The target is heme oxygenase (staphylobilin-producing) from Salibacterium.

Target sequence: MYVVMNELHVPDDAKETMQERFAKSVEHMKNTPGCIDFMFLEQNEENGSQVVFTKWESKQHYEDWVNSDAFKKAHQHSNGSEKKSAATGSTLKAFDVIHHF

Starting minibinder sequence: SGLSDEELEAAALALVMYMIQRMESISEQEYEDAQEMLEDMAENADEESAEFIRDQAEILEILFRESLRRRRARRRANQ

A model of the two together, with the target as the first chain:
Amino acid sequence: MYVVMNELHVPDDAKETMQERFAKSVEHMKNTPGCIDFMFLEQNEENGSQVVFTKWESKQHYEDWVNSDAFKKAHQHSNGSEKKSAATGSTLKAFDVIHHF
Amino acid sequence: SGLSDEELEAAALALVMYMIQRMESISEQEYEDAQEMLEDMAENADEESAEFIRDQAEILEILFRESLRRRRARRRANQ
């Protein structure tokens, strides 16, 4: 079981818009293979961050999603540049789940 | 194209999440290429799916604009 948290830097005047735009993504993630949970989070502080939380059956399911075949199929019409699927940005934290309920 | 409306929606979401992971290091060219891909997907989708895809494009725009602002602020602080 694998958890990924993406911290988003969102200006205060765009936070409501961001929340609205992510609302439909929740339903989409229900159909994503290996996705156990999807949450859009807002830190409970003034000027707090927003976070996309995802939980996966395995690291491989997450890797497959972020490099998905649907995304590759959408690229069929372009001479897209070589992509590097590194999850190493300072805004991303990934975890193996050691204990859960 | 050969993708259903649902497949186009899934591709748009995956693209935006991929860009979010790399937000602090993506170039303006990569951003523009991603936005062009999202618009191409939306043009090949029905009206409801196109709306969803353009919502993903707006997410990307908000985050990229803020990333550029933060990068410019860092450059000025380092001069």

All structures and binding outcomes here are computed predictions, and none comes from an experiment.

The first variant, p.Tyr18Arg in binder helix 1, is predicted to stabilize the complex. The tyrosine rests against target Val66 and Lys84 and hydrogen-bonds to the Lys84 backbone. Arginine keeps the Val66 contact, hydrogen-bonds to the backbone of target Val66 and Ser68, and forms a salt bridge with target Asp69. A positively charged group rich in hydrogen-bond donors probably suits this patch of carbonyls and acid. The variant becomes the incumbent, the best design so far and the basis for further edits.

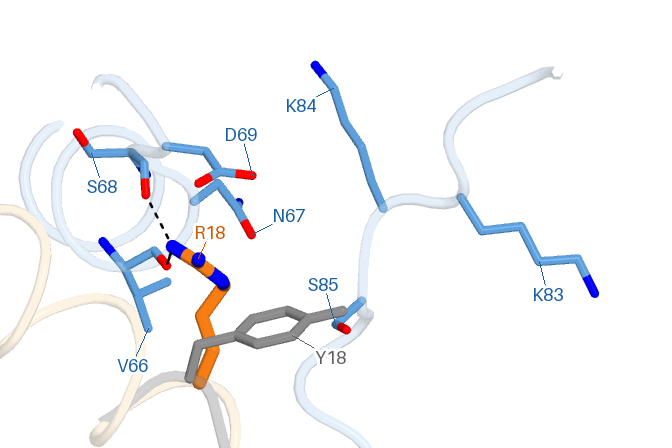
Binder edit p.Tyr18Arg, with the old side chain in gray, the new one in orange and target residues, including Val66, Ser68, Asp69 and Lys84, in blue. Throughout, dashed lines are the polar contacts of just the one model drawn; the text follows the consensus of the predictions, so the two can differ.

With p.Met37Glu in helix 2, the modelled interaction is essentially unchanged. Both side chains lie against target Phe71, but glutamate brings its negative charge near target Asp69. Elsewhere, binder Glu51 loses a salt bridge to target Lys24. Neither apparent drawback shows in the outcome, and the incumbent stays.

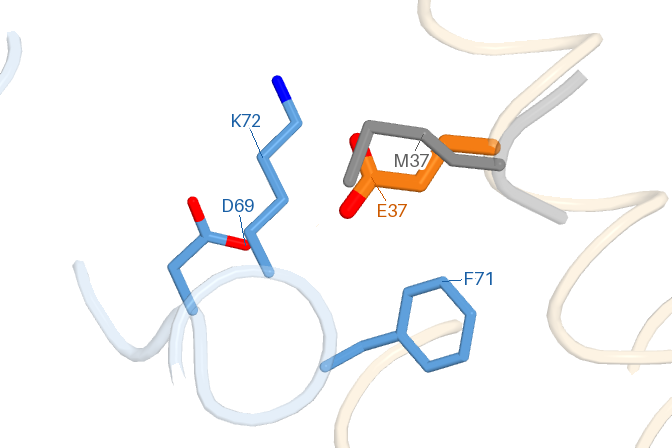
Binder edit p.Met37Glu with target Asp69, Phe71 and Lys72.

The edit p.Glu58Asp, in helix 3, outperforms the incumbent in silico. Both acids touch target Arg21 and form a salt bridge with it, so the contacts do not explain the gain. One possibility is that the shorter side chain gives up less freedom in making the same ion pair. Asp58 is carried forward.

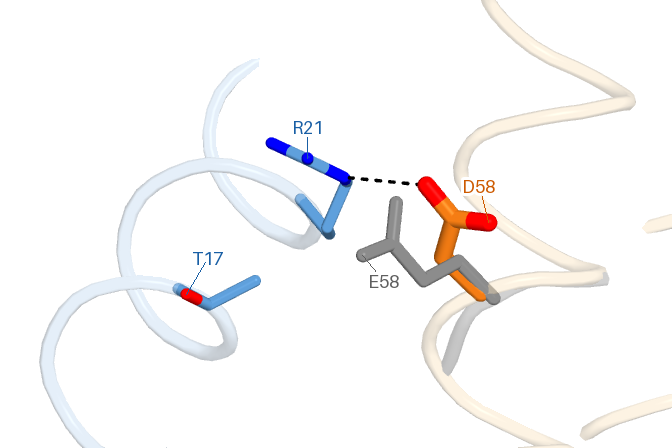
Binder edit p.Glu58Asp with target Thr17 and Arg21.

Reversing a charge in helix 2 with p.Asp40Arg makes no appreciable difference to the prediction. Either residue only grazes target Phe71, which suggests that the position is too peripheral for its charge to matter. The binder keeps Asp40.

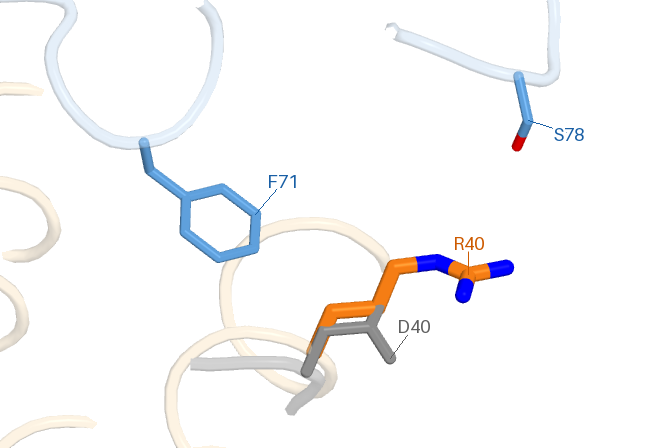
Binder edit p.Asp40Arg with target Phe71 and Ser78.

In helix 1, p.Ala10Tyr is predicted to destabilize the complex. Alanine scarcely reaches target His28, whereas tyrosine lies against target Thr32 and Trp65. The ring may be too bulky to sit comfortably here, a reminder that added contact need not be favorable contact. The edit is dropped.

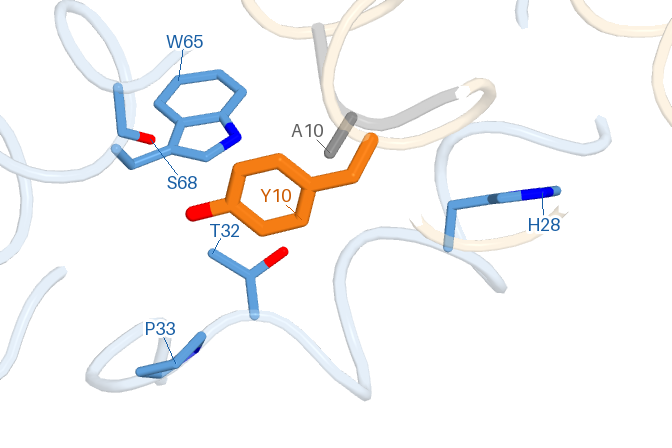
Binder edit p.Ala10Tyr with target His28, Thr32 and Trp65.

With p.Ala10Thr at the same position, the modelled interface improves. Threonine turns alanine's marginal contact with target His28 into a hydrogen bond, and binder Met37 gains contact with target His75. A small polar side chain seems to fit this spot better than a methyl group or a large ring. Thr10 joins the incumbent.

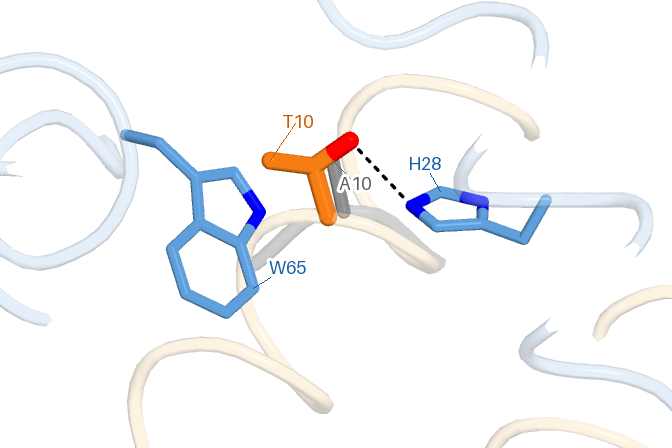
Binder edit p.Ala10Thr with target His28 and Trp65.

Tried again on this new background, p.Met37Glu comes out level with the incumbent in silico. Methionine touches target Phe71 and His75, while glutamate touches Phe71 and forms a salt bridge with target Lys72. The ion pair may merely offset the lost packing and the cost of taking charges out of water. Met37 stays.

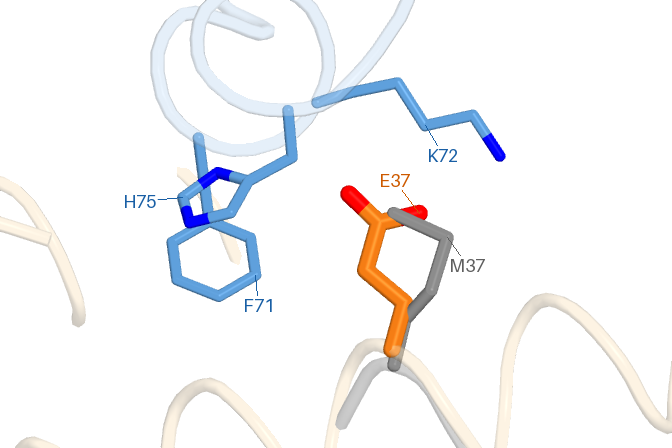
Binder edit p.Met37Glu with target Phe71, Lys72 and His75.

The helix 1 edit p.Ala14Val leaves predicted stability about where it was. Alanine contacts target Val66, and valine extends this to target Trp65 and Phe71. There is apparently room for a slightly larger hydrophobic group but little reward for supplying it, and the edit is not kept.

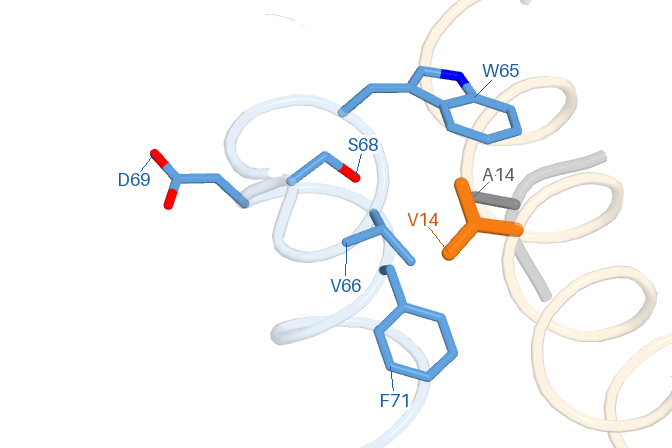
Binder edit p.Ala14Val with target Trp65, Val66 and Phe71.

Further along helix 1, p.Ile20Met is neutral in the model. Isoleucine sits against target Asn6 and Leu8, with a backbone hydrogen bond to target Thr91. Methionine retains Leu8 and reaches target Phe22 in place of the others, while binder Met17 loses touch with target Asn6. This looks like an even trade, and Ile20 remains.

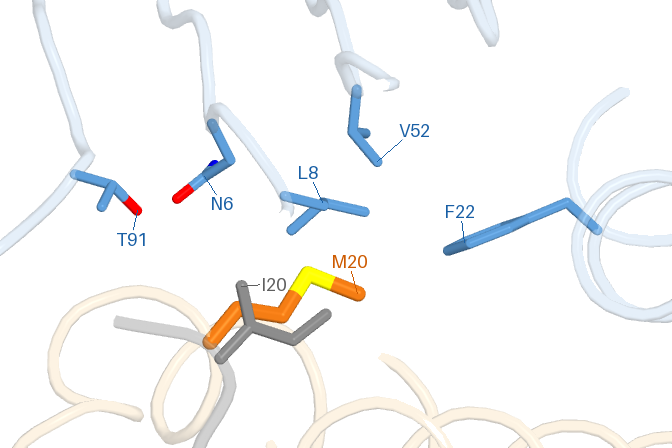
Binder edit p.Ile20Met with target Asn6, Leu8, Phe22 and Thr91.

When p.Arg18Tyr restores the starting residue, the modelled interaction gets much weaker. In the incumbent, arginine lies against target Val66 and hydrogen-bonds to its backbone, despite the nearby positive charge of target Lys72. Tyrosine contacts target Phe71 instead, and binder Ala14 also loses Val66. Since arginine shows no salt bridge in this background, its value probably lies more in backbone hydrogen bonding than in charge pairing. Arg18 is retained.

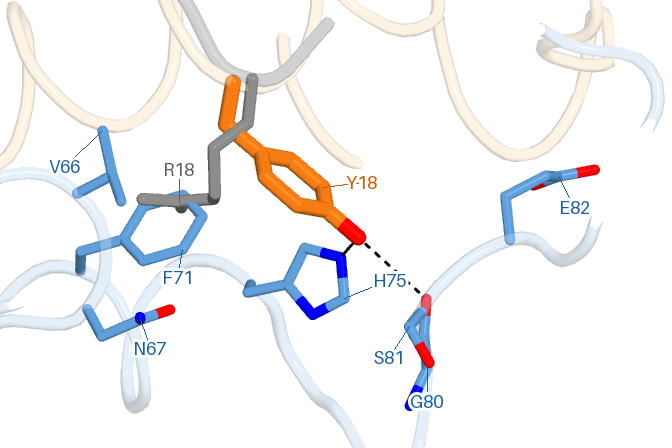
Binder edit p.Arg18Tyr with target Val66, Asn67 and Phe71.

The variant p.Leu63Ala, in helix 3, underperforms in silico by a wide margin. Leucine nestles against target Leu8 and Met18, which alanine can hardly reach. The shorter side chain likely leaves a gap in a hydrophobic patch, and the binder keeps Leu63.

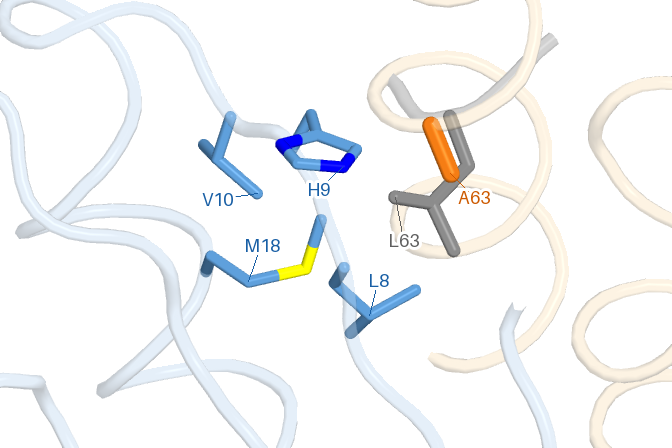
Binder edit p.Leu63Ala with target Leu8 and Met18.

Removing a helix 1 side chain with p.Gln21Gly has little effect on the modelled complex. Glutamine hydrogen-bonds to target Tyr62 and rests on target Leu92, whereas glycine only brushes Leu92 and its surroundings. The glutamine's contacts therefore seem to contribute little, perhaps because water offers comparable hydrogen bonds. The incumbent stands.

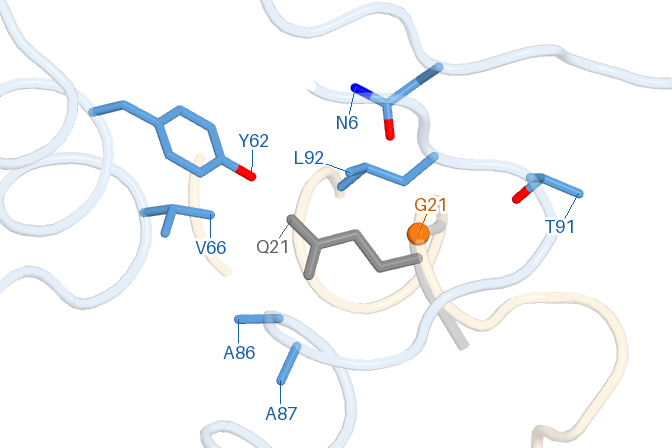
Binder edit p.Gln21Gly with target Asn6, Tyr62, Thr91 and Leu92.

At the same site, p.Gln21Asn neither strengthens nor weakens the modelled interaction noticeably. The shorter amide preserves both the hydrogen bond to target Tyr62 and the contact with target Leu92. Together with the glycine result, this points to a tolerant position. Gln21 is left in place.

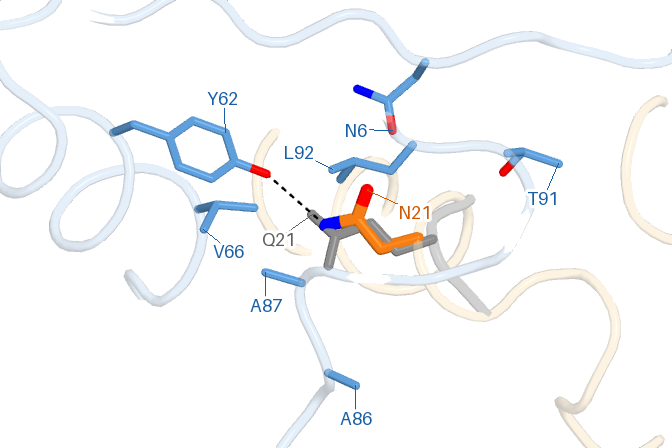
Binder edit p.Gln21Asn with target Tyr62 and Leu92.

With p.Leu13Met in helix 1, the modelled interaction gets stronger. Leucine contacts target Met29 and Trp65, and methionine keeps both while adding target Ser25. Its flexible, unbranched chain may follow this surface more closely. Binder Thr10 loses its hydrogen bond to target His28, so that bond may not be the whole reason for threonine's earlier benefit. Met13 is carried forward.

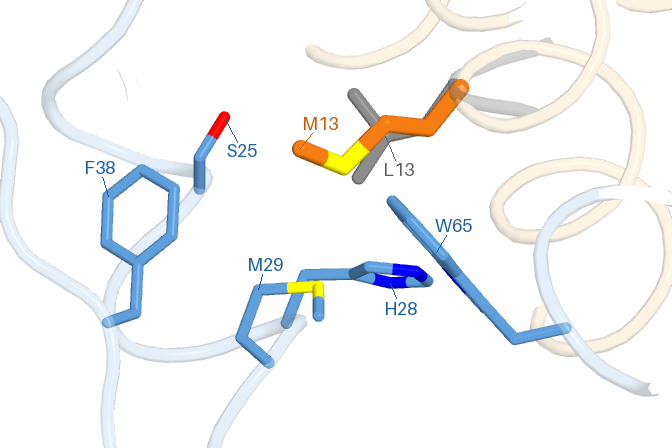
Binder edit p.Leu13Met with target Ser25, Met29 and Trp65.

Back in helix 3, p.Leu63Phe is predicted to destabilize the complex. Phenylalanine keeps leucine's contacts with target Leu8 and Met18 and adds target Val10 and Phe22. With alanine also disfavored, the likely requirement is a hydrophobic group of a particular size and shape, which leucine matches best of those tried. The edit is discarded.

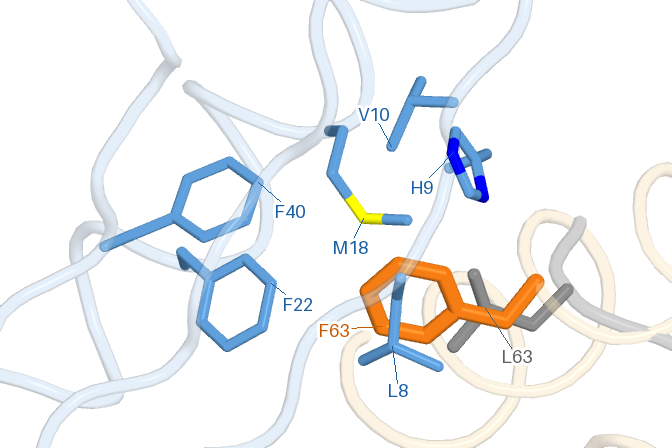
Binder edit p.Leu63Phe with target Leu8, Val10, Met18 and Phe22.

With p.Ile59Tyr, one helical turn away, the modelled interface deteriorates sharply. Isoleucine fits against target Met18, Arg21 and Phe22. Tyrosine hydrogen-bonds to the backbone of Arg21 but loses Phe22. Binder Asp55 and Asp58 also stop packing against target Arg21, and binder Ile62 parts from target Thr17. The large ring appears to disturb how this stretch of helix 3 is seated, and Ile59 stays.

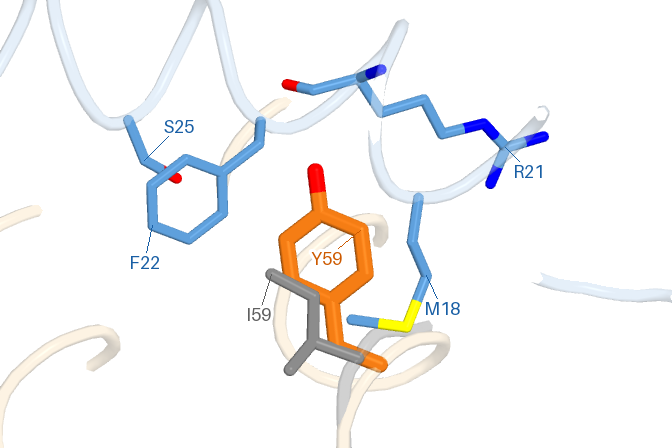
Binder edit p.Ile59Tyr with target Met18, Arg21 and Phe22.

The best design overall combines p.Ala10Thr, p.Leu13Met, p.Tyr18Arg and p.Glu58Asp. It far outperforms the starting design in silico, and its interface is predicted with confidence.

Final minibinder sequence: SGLSDEELETAAMALVMRMIQRMESISEQEYEDAQEMLEDMAENADEESAEFIRDQADILEILFRESLRRRRARRRANQ

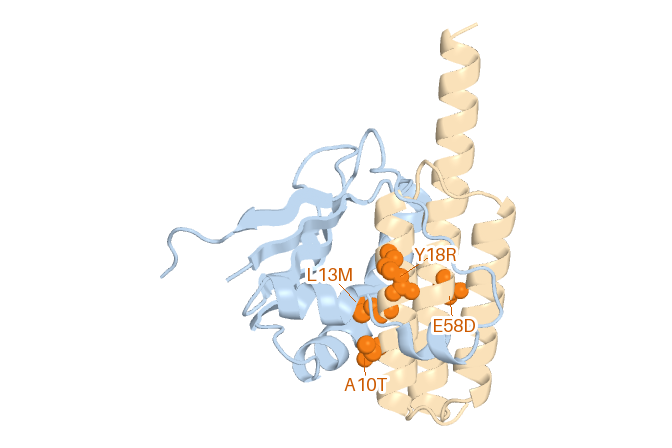
The whole final complex, with the target in pale blue, the binder in pale orange and side chains that differ from the start as orange spheres.

Against this target, the predictions favor an interface carried mainly by binder helices 1 and 3. On helix 3, they favor medium-sized aliphatic side chains, Ile59 and Leu63, against the hydrophobic patch formed by target Leu8, Met18 and Phe22. Beside these, acids at binder positions 55 and 58 pair with target Arg21, with aspartate preferred to glutamate at 58. On helix 1, they favor arginine at 18 to hydrogen-bond to the target backbone around Val66, flexible methionine at 13 against target Ser25, Met29 and Trp65, and small, polar threonine at 10 near target His28.

The predictions disfavor the aromatic residues tried at binder positions 10, 18, 59 and 63, as well as trimming position 63 to alanine. They are largely indifferent to the edits tried at binder positions 14, 20, 21, 37 and 40, even where these add packing or a salt bridge. Matching side-chain size and chemistry at the sensitive positions appears to count for more than accumulating contacts.